The binder covers a patch of strands and flanking loops on a bacterial cupin type-2 domain-containing protein, a surface that mixes exposed backbone with charged and nonpolar side chains. It is a 72-residue minibinder, with an N-terminal loop followed by two helices.

Target sequence: MSTVITYKDIRPFQRGDGVETRLLIGKAVSDTVPFTTGTTVFPAGCSAPMHTHNCDEQVTILEGEAEASIGGNVYNLTKGDTAFAEAGSPHYFRNRGDGRLVILWVYGARDVTRTFVETGETVPHLSAGDQV

Starting binder: NKQSPPEQIEIAFKTFVDDMELIKKLVVKLQKQLKEGKLSKEEILKKAEWIRNYIKGAVWVFKYAIYLVQNA

A model of the two together, with the target as the first chain:
Amino acid sequence: MSTVITYKDIRPFQRGDGVETRLLIGKAVSDTVPFTTGTTVFPAGCSAPMHTHNCDEQVTILEGEAEASIGGNVYNLTKGDTAFAEAGSPHYFRNRGDGRLVILWVYGARDVTRTFVETGETVPHLSAGDQV
Amino acid sequence: NKQSPPEQIEIAFKTFVDDMELIKKLVVKLQKQLKEGKLSKEEILKKAEWIRNYIKGAVWVFKYAIYLVQNA
């Protein structure tokens, strides 16, 4: 069965500081899909702490400007630019603009975790502990 | 493209220094704009919120640098 996600109907997950994540495709939509996709909106000046995932991640900038730290290098990304972080690779994204930053991410797994580098704590994606 | 641990530490500290320089410039500018009285309350609060958010990000960069030193 094919499905269509109507973006404006998605109830966003609140990550703190006004940072919002919207799940698109993943295990809630399909019993067999091998990946998880969604968006995160960062208000102006906002960021997330340095973290890793249990899977590979692709991030494409849909709107705004981002500072991205990946594998110890820092990049300035704009609309259309795409970053790749291997499983276990520390990374963050930071909104360097005066408008919102919208990123589209793709995780290469159905069950995604986030490990915070500072604390070593691992939480399930979009669980209560998945905060900025 | 992967940096060695000493290089990662250097980049993190440099990023933090650059952040502090930007934050200082923006705070000084905001103080001047407040004194001049030409911006609305909403405009001032928006600029202040941006600076606050950016400071939080800079703190995360510095904490990562500390983590790297601890685990070097």

All structures here are computed, as is every verdict on binding; nothing is measured. Each round modifies the working design, meaning the best so far, and is compared with it.

## Round 1: Y64→V

Binder Y64, on helix 2, rests against target M50, P90 and V117. In silico, Y64→V should lower affinity for the target. The variant has no reliable pose, but valine is plausibly too short to span this nonpolar patch. Y64 stays.

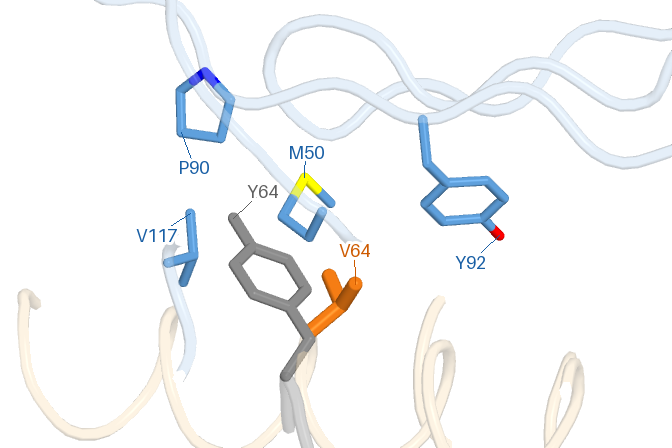
Y64→V near target M50, P90, Y92 and V117, with the old side chain gray, the new one orange and target residues blue. Dashes in these pictures mark polar contacts in a single prediction; the text follows the consensus of the predictions, so the two can differ.

## Round 2: W50→Y

Binder W50, on helix 2, lies against target A44, G45 and R96 and hydrogen-bonds to the G97 backbone. The W50→Y variant is expected to show binding on par with the working design. Tyrosine still touches A44 and G45 and bonds to the R96 backbone instead, so one aromatic donor apparently stands in for another. W50 is retained.

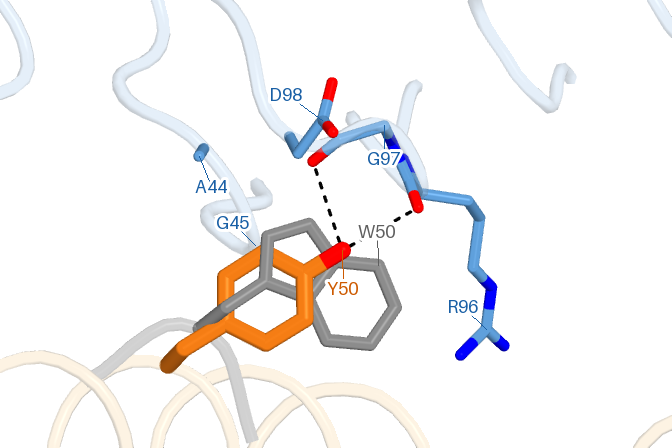
W50→Y with target A44, G45, R96 and G97.

## Round 3: A58→R

Binder A58, on helix 2, only grazes target R94. The A58→R variant is predicted to be a weaker binder than the working design. No dependable pose emerges, though a long cation could crowd and repel R94. Alanine remains.

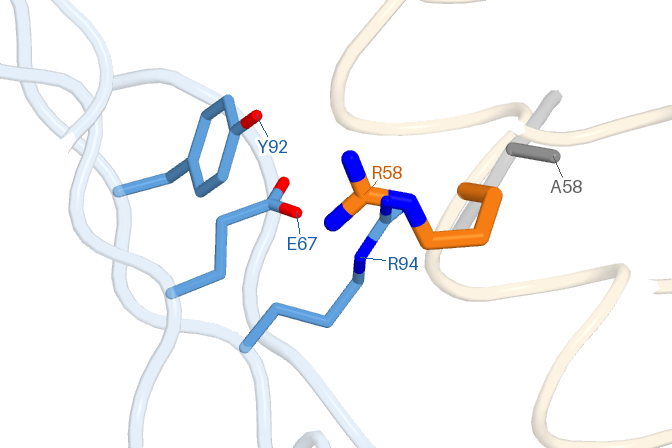
A58→R laid onto the earlier pose, near target E67, Y92 and R94.

## Round 4: D19→F

Binder D19, on helix 1, forms a salt bridge with target R94 while sitting near the like-charged E67. Should D19→F be made, recognition of the target is predicted to deteriorate. The variant cannot be placed with confidence, but phenylalanine cannot pair with a charge as aspartate does, a likely cost. D19 stays.

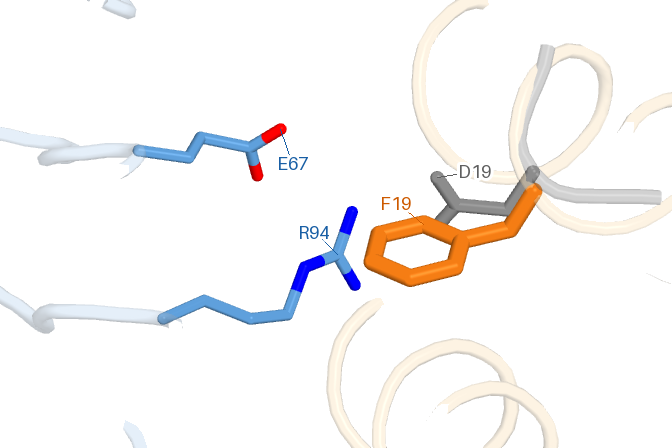
D19→F laid onto the earlier pose, beside target E67 and R94.

## Round 5: Q3→P

In the binder's N-terminal loop, Q3 makes a backbone hydrogen bond with target G71 and both touches and bonds to N73. In silico, Q3→P should raise affinity greatly.

Proline gives up those bonds and nestles against target G72 and N73. Its ring restricts the backbone, which may lower the cost of ordering the loop. Farther away, binder W60 gains contact with target S47 and A48. P3 enters the working design.

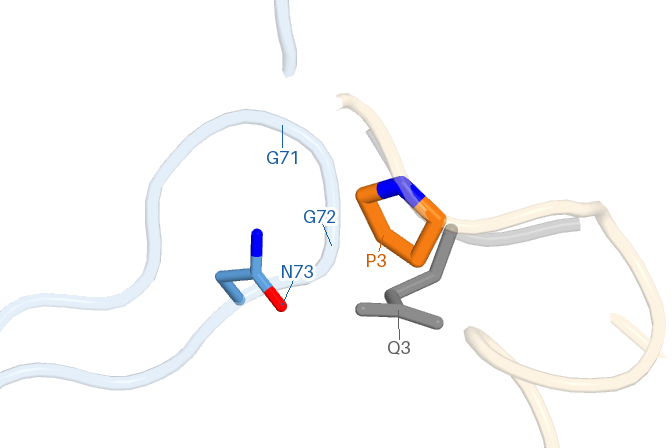
Q3→P with target G71, G72 and N73.

## Round 6: D19→G

This substitution removes the binder side chain that pairs with target R94 near E67. The D19→G variant is expected to show far weaker binding than the working design. Glycine makes no lasting target contact and may also loosen helix 1. Together with phenylalanine, it suggests that the salt bridge outweighs any repulsion from E67. D19 is kept.

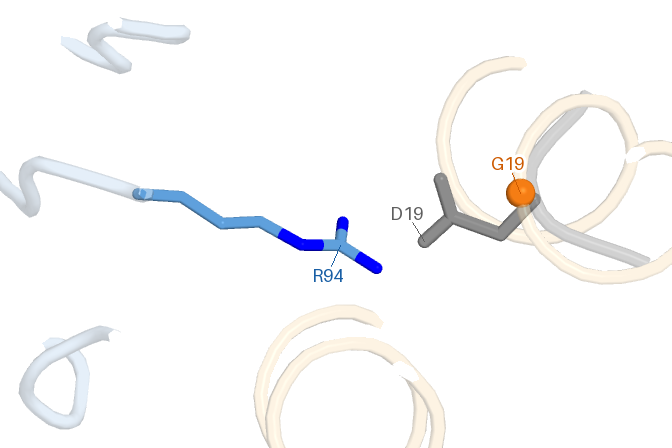
D19→G beside target R94.

## Round 7: Y64→I

Binder Y64 still spans target M50, P90 and V117. The Y64→I variant is predicted to be a much weaker binder than the working design. Isoleucine reaches only M50. As with valine, nonpolar character seems insufficient without the reach of the ring, so tyrosine stays.

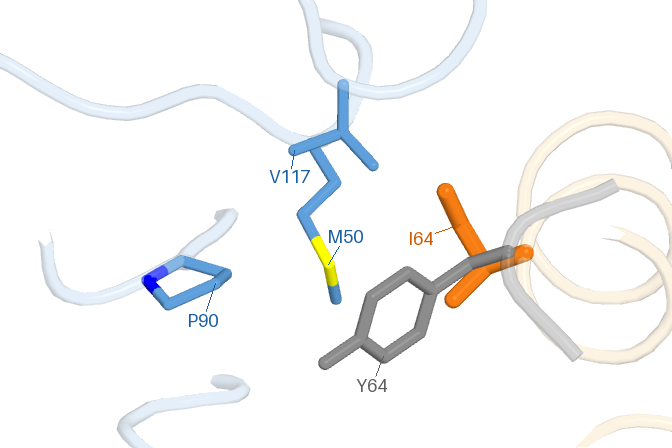
Y64→I with target M50, P90 and V117.

## Round 8: W50→R

Binder W50 contacts target A44, G45 and R96 and bonds to the G97 backbone. Should W50→R be made, recognition of the target is predicted to improve.

Arginine lies against target A44 and D98 and hydrogen-bonds to the backbone of R96 and G97. Fuller engagement of this loop may explain the gain, along with a new salt bridge from binder R52 to target D17. R50 is carried forward.

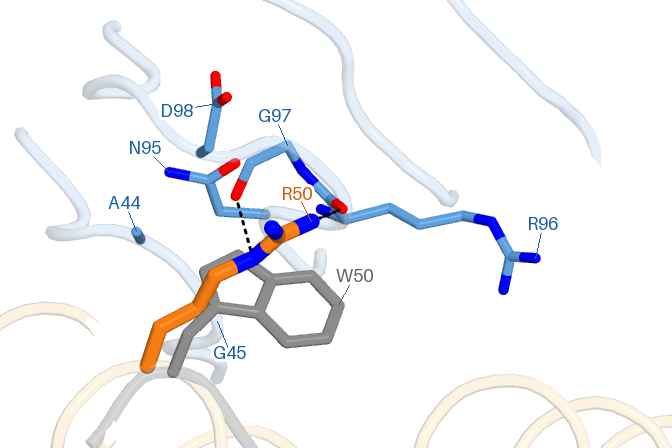
W50→R with target A44, R96, G97 and D98.

## Round 9: Y54→L

Binder Y54, on helix 2, now touches target G45, R94 and R96 and hydrogen-bonds to R96. In silico, Y54→L should raise affinity for the target.

Leucine keeps the G45 and R96 contacts, while binder R50 settles against target G97 and the backbone of binder G57 bonds to target R94. A smaller aliphatic side chain may let the helix seat better. L54 joins the working design.

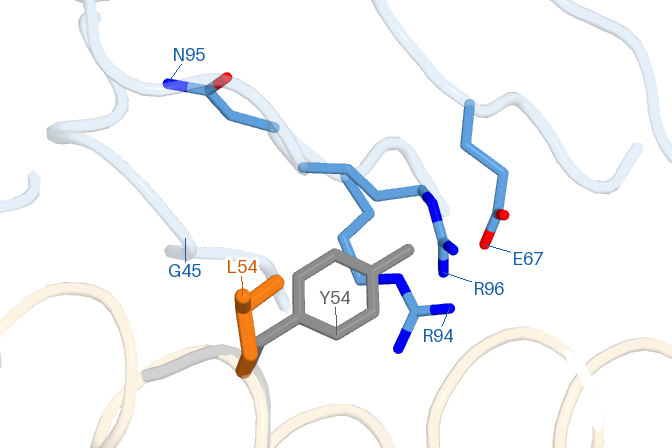
Y54→L with target G45, R94 and R96.

## Round 10: L54→H

Binder L54 sits against target G45 and R96. The L54→H variant is expected to show much weaker binding than the working design. Histidine touches the same residues, but binder R50 loses its hydrogen bonds to the target's R96 and G97 backbone. A rigid, polar ring here may unsettle that neighbor. Leucine stays.

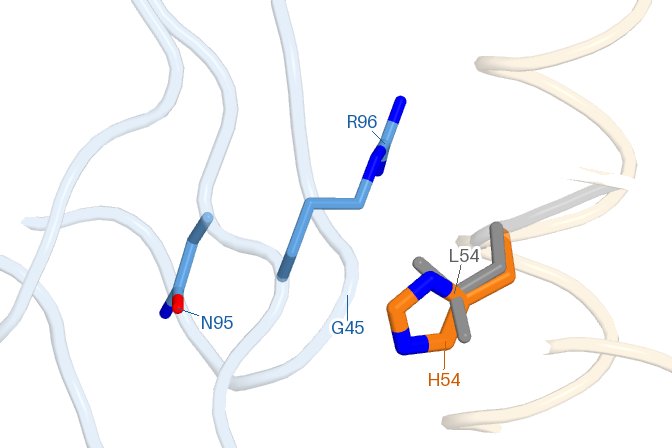
L54→H with target G45, N95 and R96.

## Round 11: Y67→L

Binder Y67, near the end of helix 2, leans on target V117. The Y67→L variant is predicted to be about the same as the working design in binding. Leucine also meets V117, suggesting that nonpolar contact suffices here. Y67 is retained.

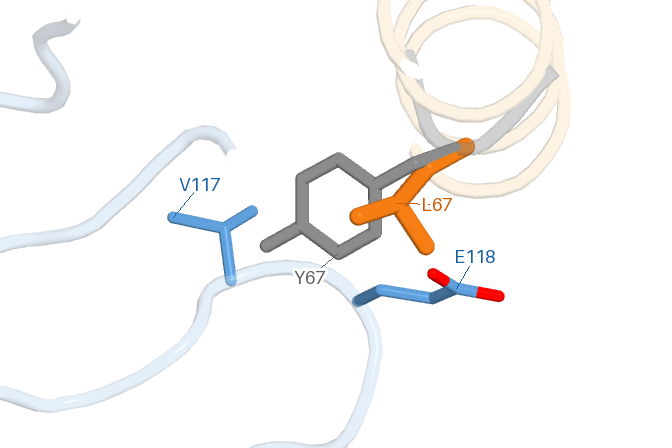
Y67→L with target V117 and E118.

## Round 12: G57→S

Binder G57, in helix 2, hydrogen-bonds through its backbone to target R94. Should G57→S be made, recognition is predicted to continue essentially unaltered. Serine touches and bonds to R94 and also bonds to the target's G45 backbone. These bonds may merely repay the cost of taking its hydroxyl out of water. G57 stays.

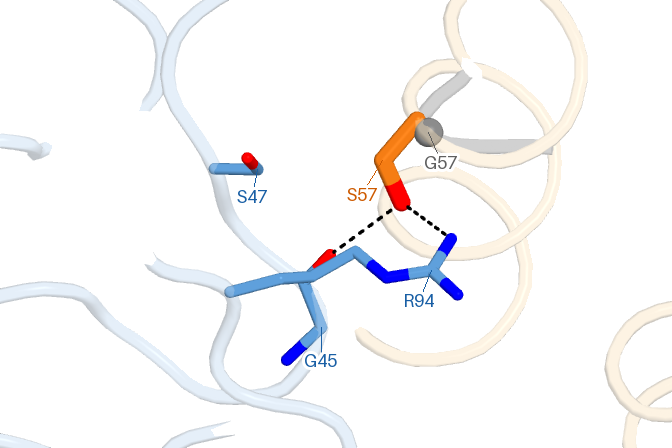
G57→S with target G45, S47 and R94.

## Round 13: G57→N

The same binder glycine, bonded to target R94, now becomes asparagine. In silico, G57→N should lower affinity for the target. Asparagine bonds to the target's G45 backbone and touches S47, but loses R94. The site seems to accommodate serine more easily than this larger amide. Glycine remains.

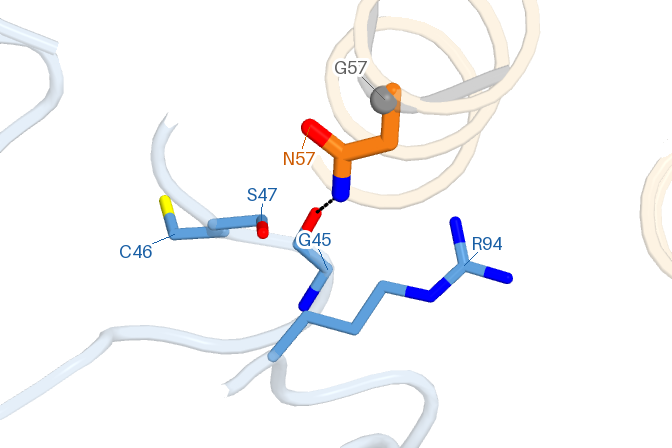
G57→N with target G45, S47 and R94.

## Round 14: N53→M

Binder N53, on helix 2, bonds to the backbone of target A44 and lies over G45 and C46. The N53→M variant is expected to bind on par with the working design. Methionine keeps the G45 and C46 contacts and adds target D17, perhaps offsetting the loss of the A44 bond and of binder G57's bond to target R94. N53 is kept.

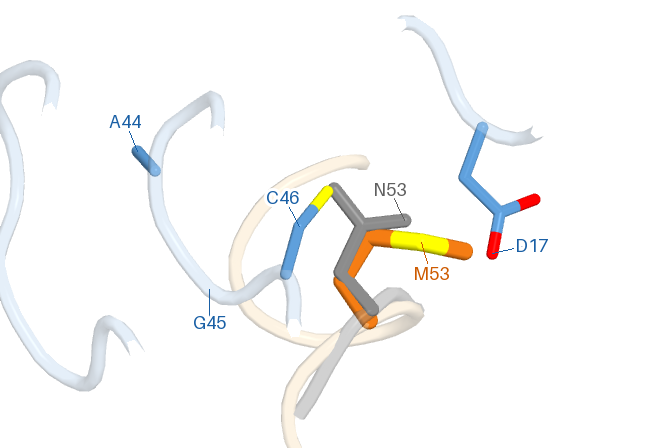
N53→M with target D17, A44, G45 and C46.

## Round 15: M20→V, R50→W and W60→N

Binder M20, on helix 1, has no persistent target contact. On helix 2, R50 engages target A44 and the loop from R96 to D98, while W60 covers target S47, A48, P49 and V132. The variant with M20→V, R50→W and W60→N is predicted to be a stronger binder than the working design.

V20 likewise makes no stable contact, W50 reproduces arginine's contacts and backbone bonds, and N60 touches only P49. The backbone bond to target R94 shifts from binder G57 to L54. These contacts do not readily explain the gain, and no single substitution can take the credit. All three are carried forward.

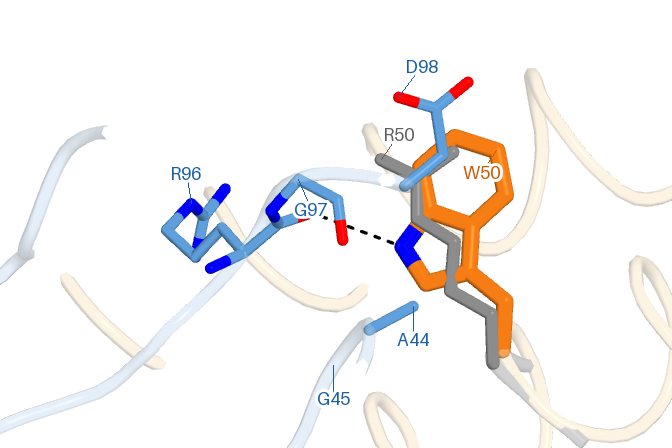
R50→W with target A44, R96, G97 and D98.

## Round 16: D18→L, L54→F and K63→R

Binder D18, on helix 1, just brushes target R96. On helix 2, L54 touches target G45 and R96 and bonds through its backbone to R94, while K63 forms a salt bridge with target E118. Should D18→L, L54→F and K63→R be made, recognition is predicted to deteriorate sharply.

L18 has no consistent contact, R63 preserves the salt bridge, and F54 lies against R94 and R96. Binder W50 shifts away from target D98 and loses its bond to the R96 backbone. This echoes histidine at position 54, so the ring is a suspect, although its effect is not isolated. None is kept.

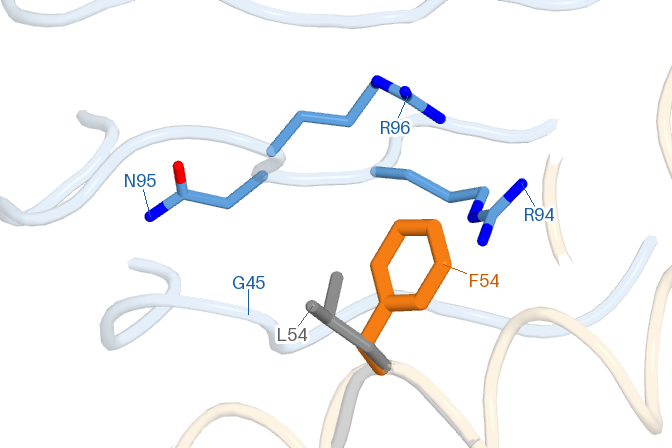
L54→F with target G45, R94 and R96.

## Round 17: K2→Y, L54→E and K56→V

Binder K2, in the N-terminal loop, skims target G71. Binder L54 meets target G45, R94 and R96, and K56 on the same helix pairs with target D17. In silico, K2→Y, L54→E and K56→V together should lower affinity greatly.

No trustworthy pose is available. Burying a charge at position 54 or removing the salt bridge could be costly, but the three effects cannot be separated. The working design stands.

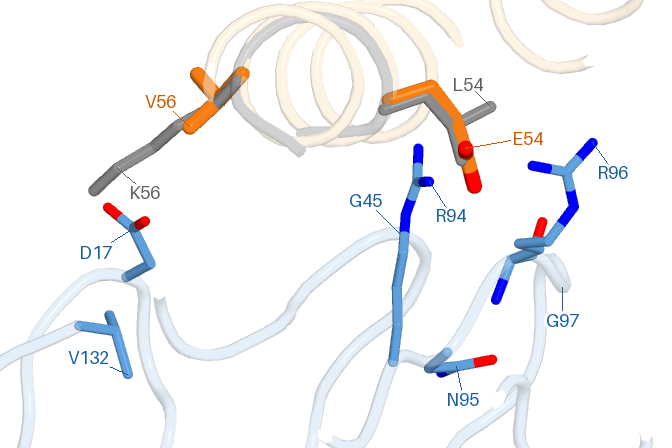
L54→E and K56→V laid onto the earlier pose, near target D17, G45, R94 and R96.

## What the target wants

The best design overall comes from round 15 and is predicted to bind far more strongly than the start, with a confidently modelled interface. It carries Q3→P, M20→V, Y54→L and W60→N, with position 50 back at tryptophan.

Final binder: NKPSPPEQIEIAFKTFVDDVELIKKLVVKLQKQLKEGKLSKEEILKKAEWIRNLIKGAVNVFKYAIYLVQNA

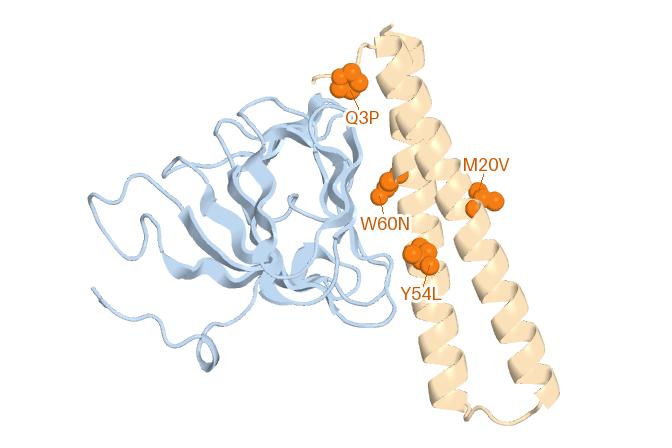
The final complex, with the target pale blue, the binder pale orange and side chains that differ from the start as orange spheres.

The predictions favor a binder with proline at position 3 against target G72 and N73, aspartate at 19 to pair with target R94 and R96, and tyrosine at 64 to span target M50 and V117. Position 50 suits a large hydrogen-bond donor, tryptophan or arginine, that reaches the target backbone at R96 and G97, with leucine beside it at 54. Binder lysines 56 and 63 complement target D17 and E118, though neither is tested alone. Position 53 tolerates methionine and 67 leucine, while V20 and N60 are supported only as part of a combination.

The predictions argue against removing the acid at binder position 19, short branched side chains at 64, arginine at 58 and asparagine at 57, where glycine or serine fits. They also disfavor trading leucine 54 for a ring or, less certainly, a negative charge.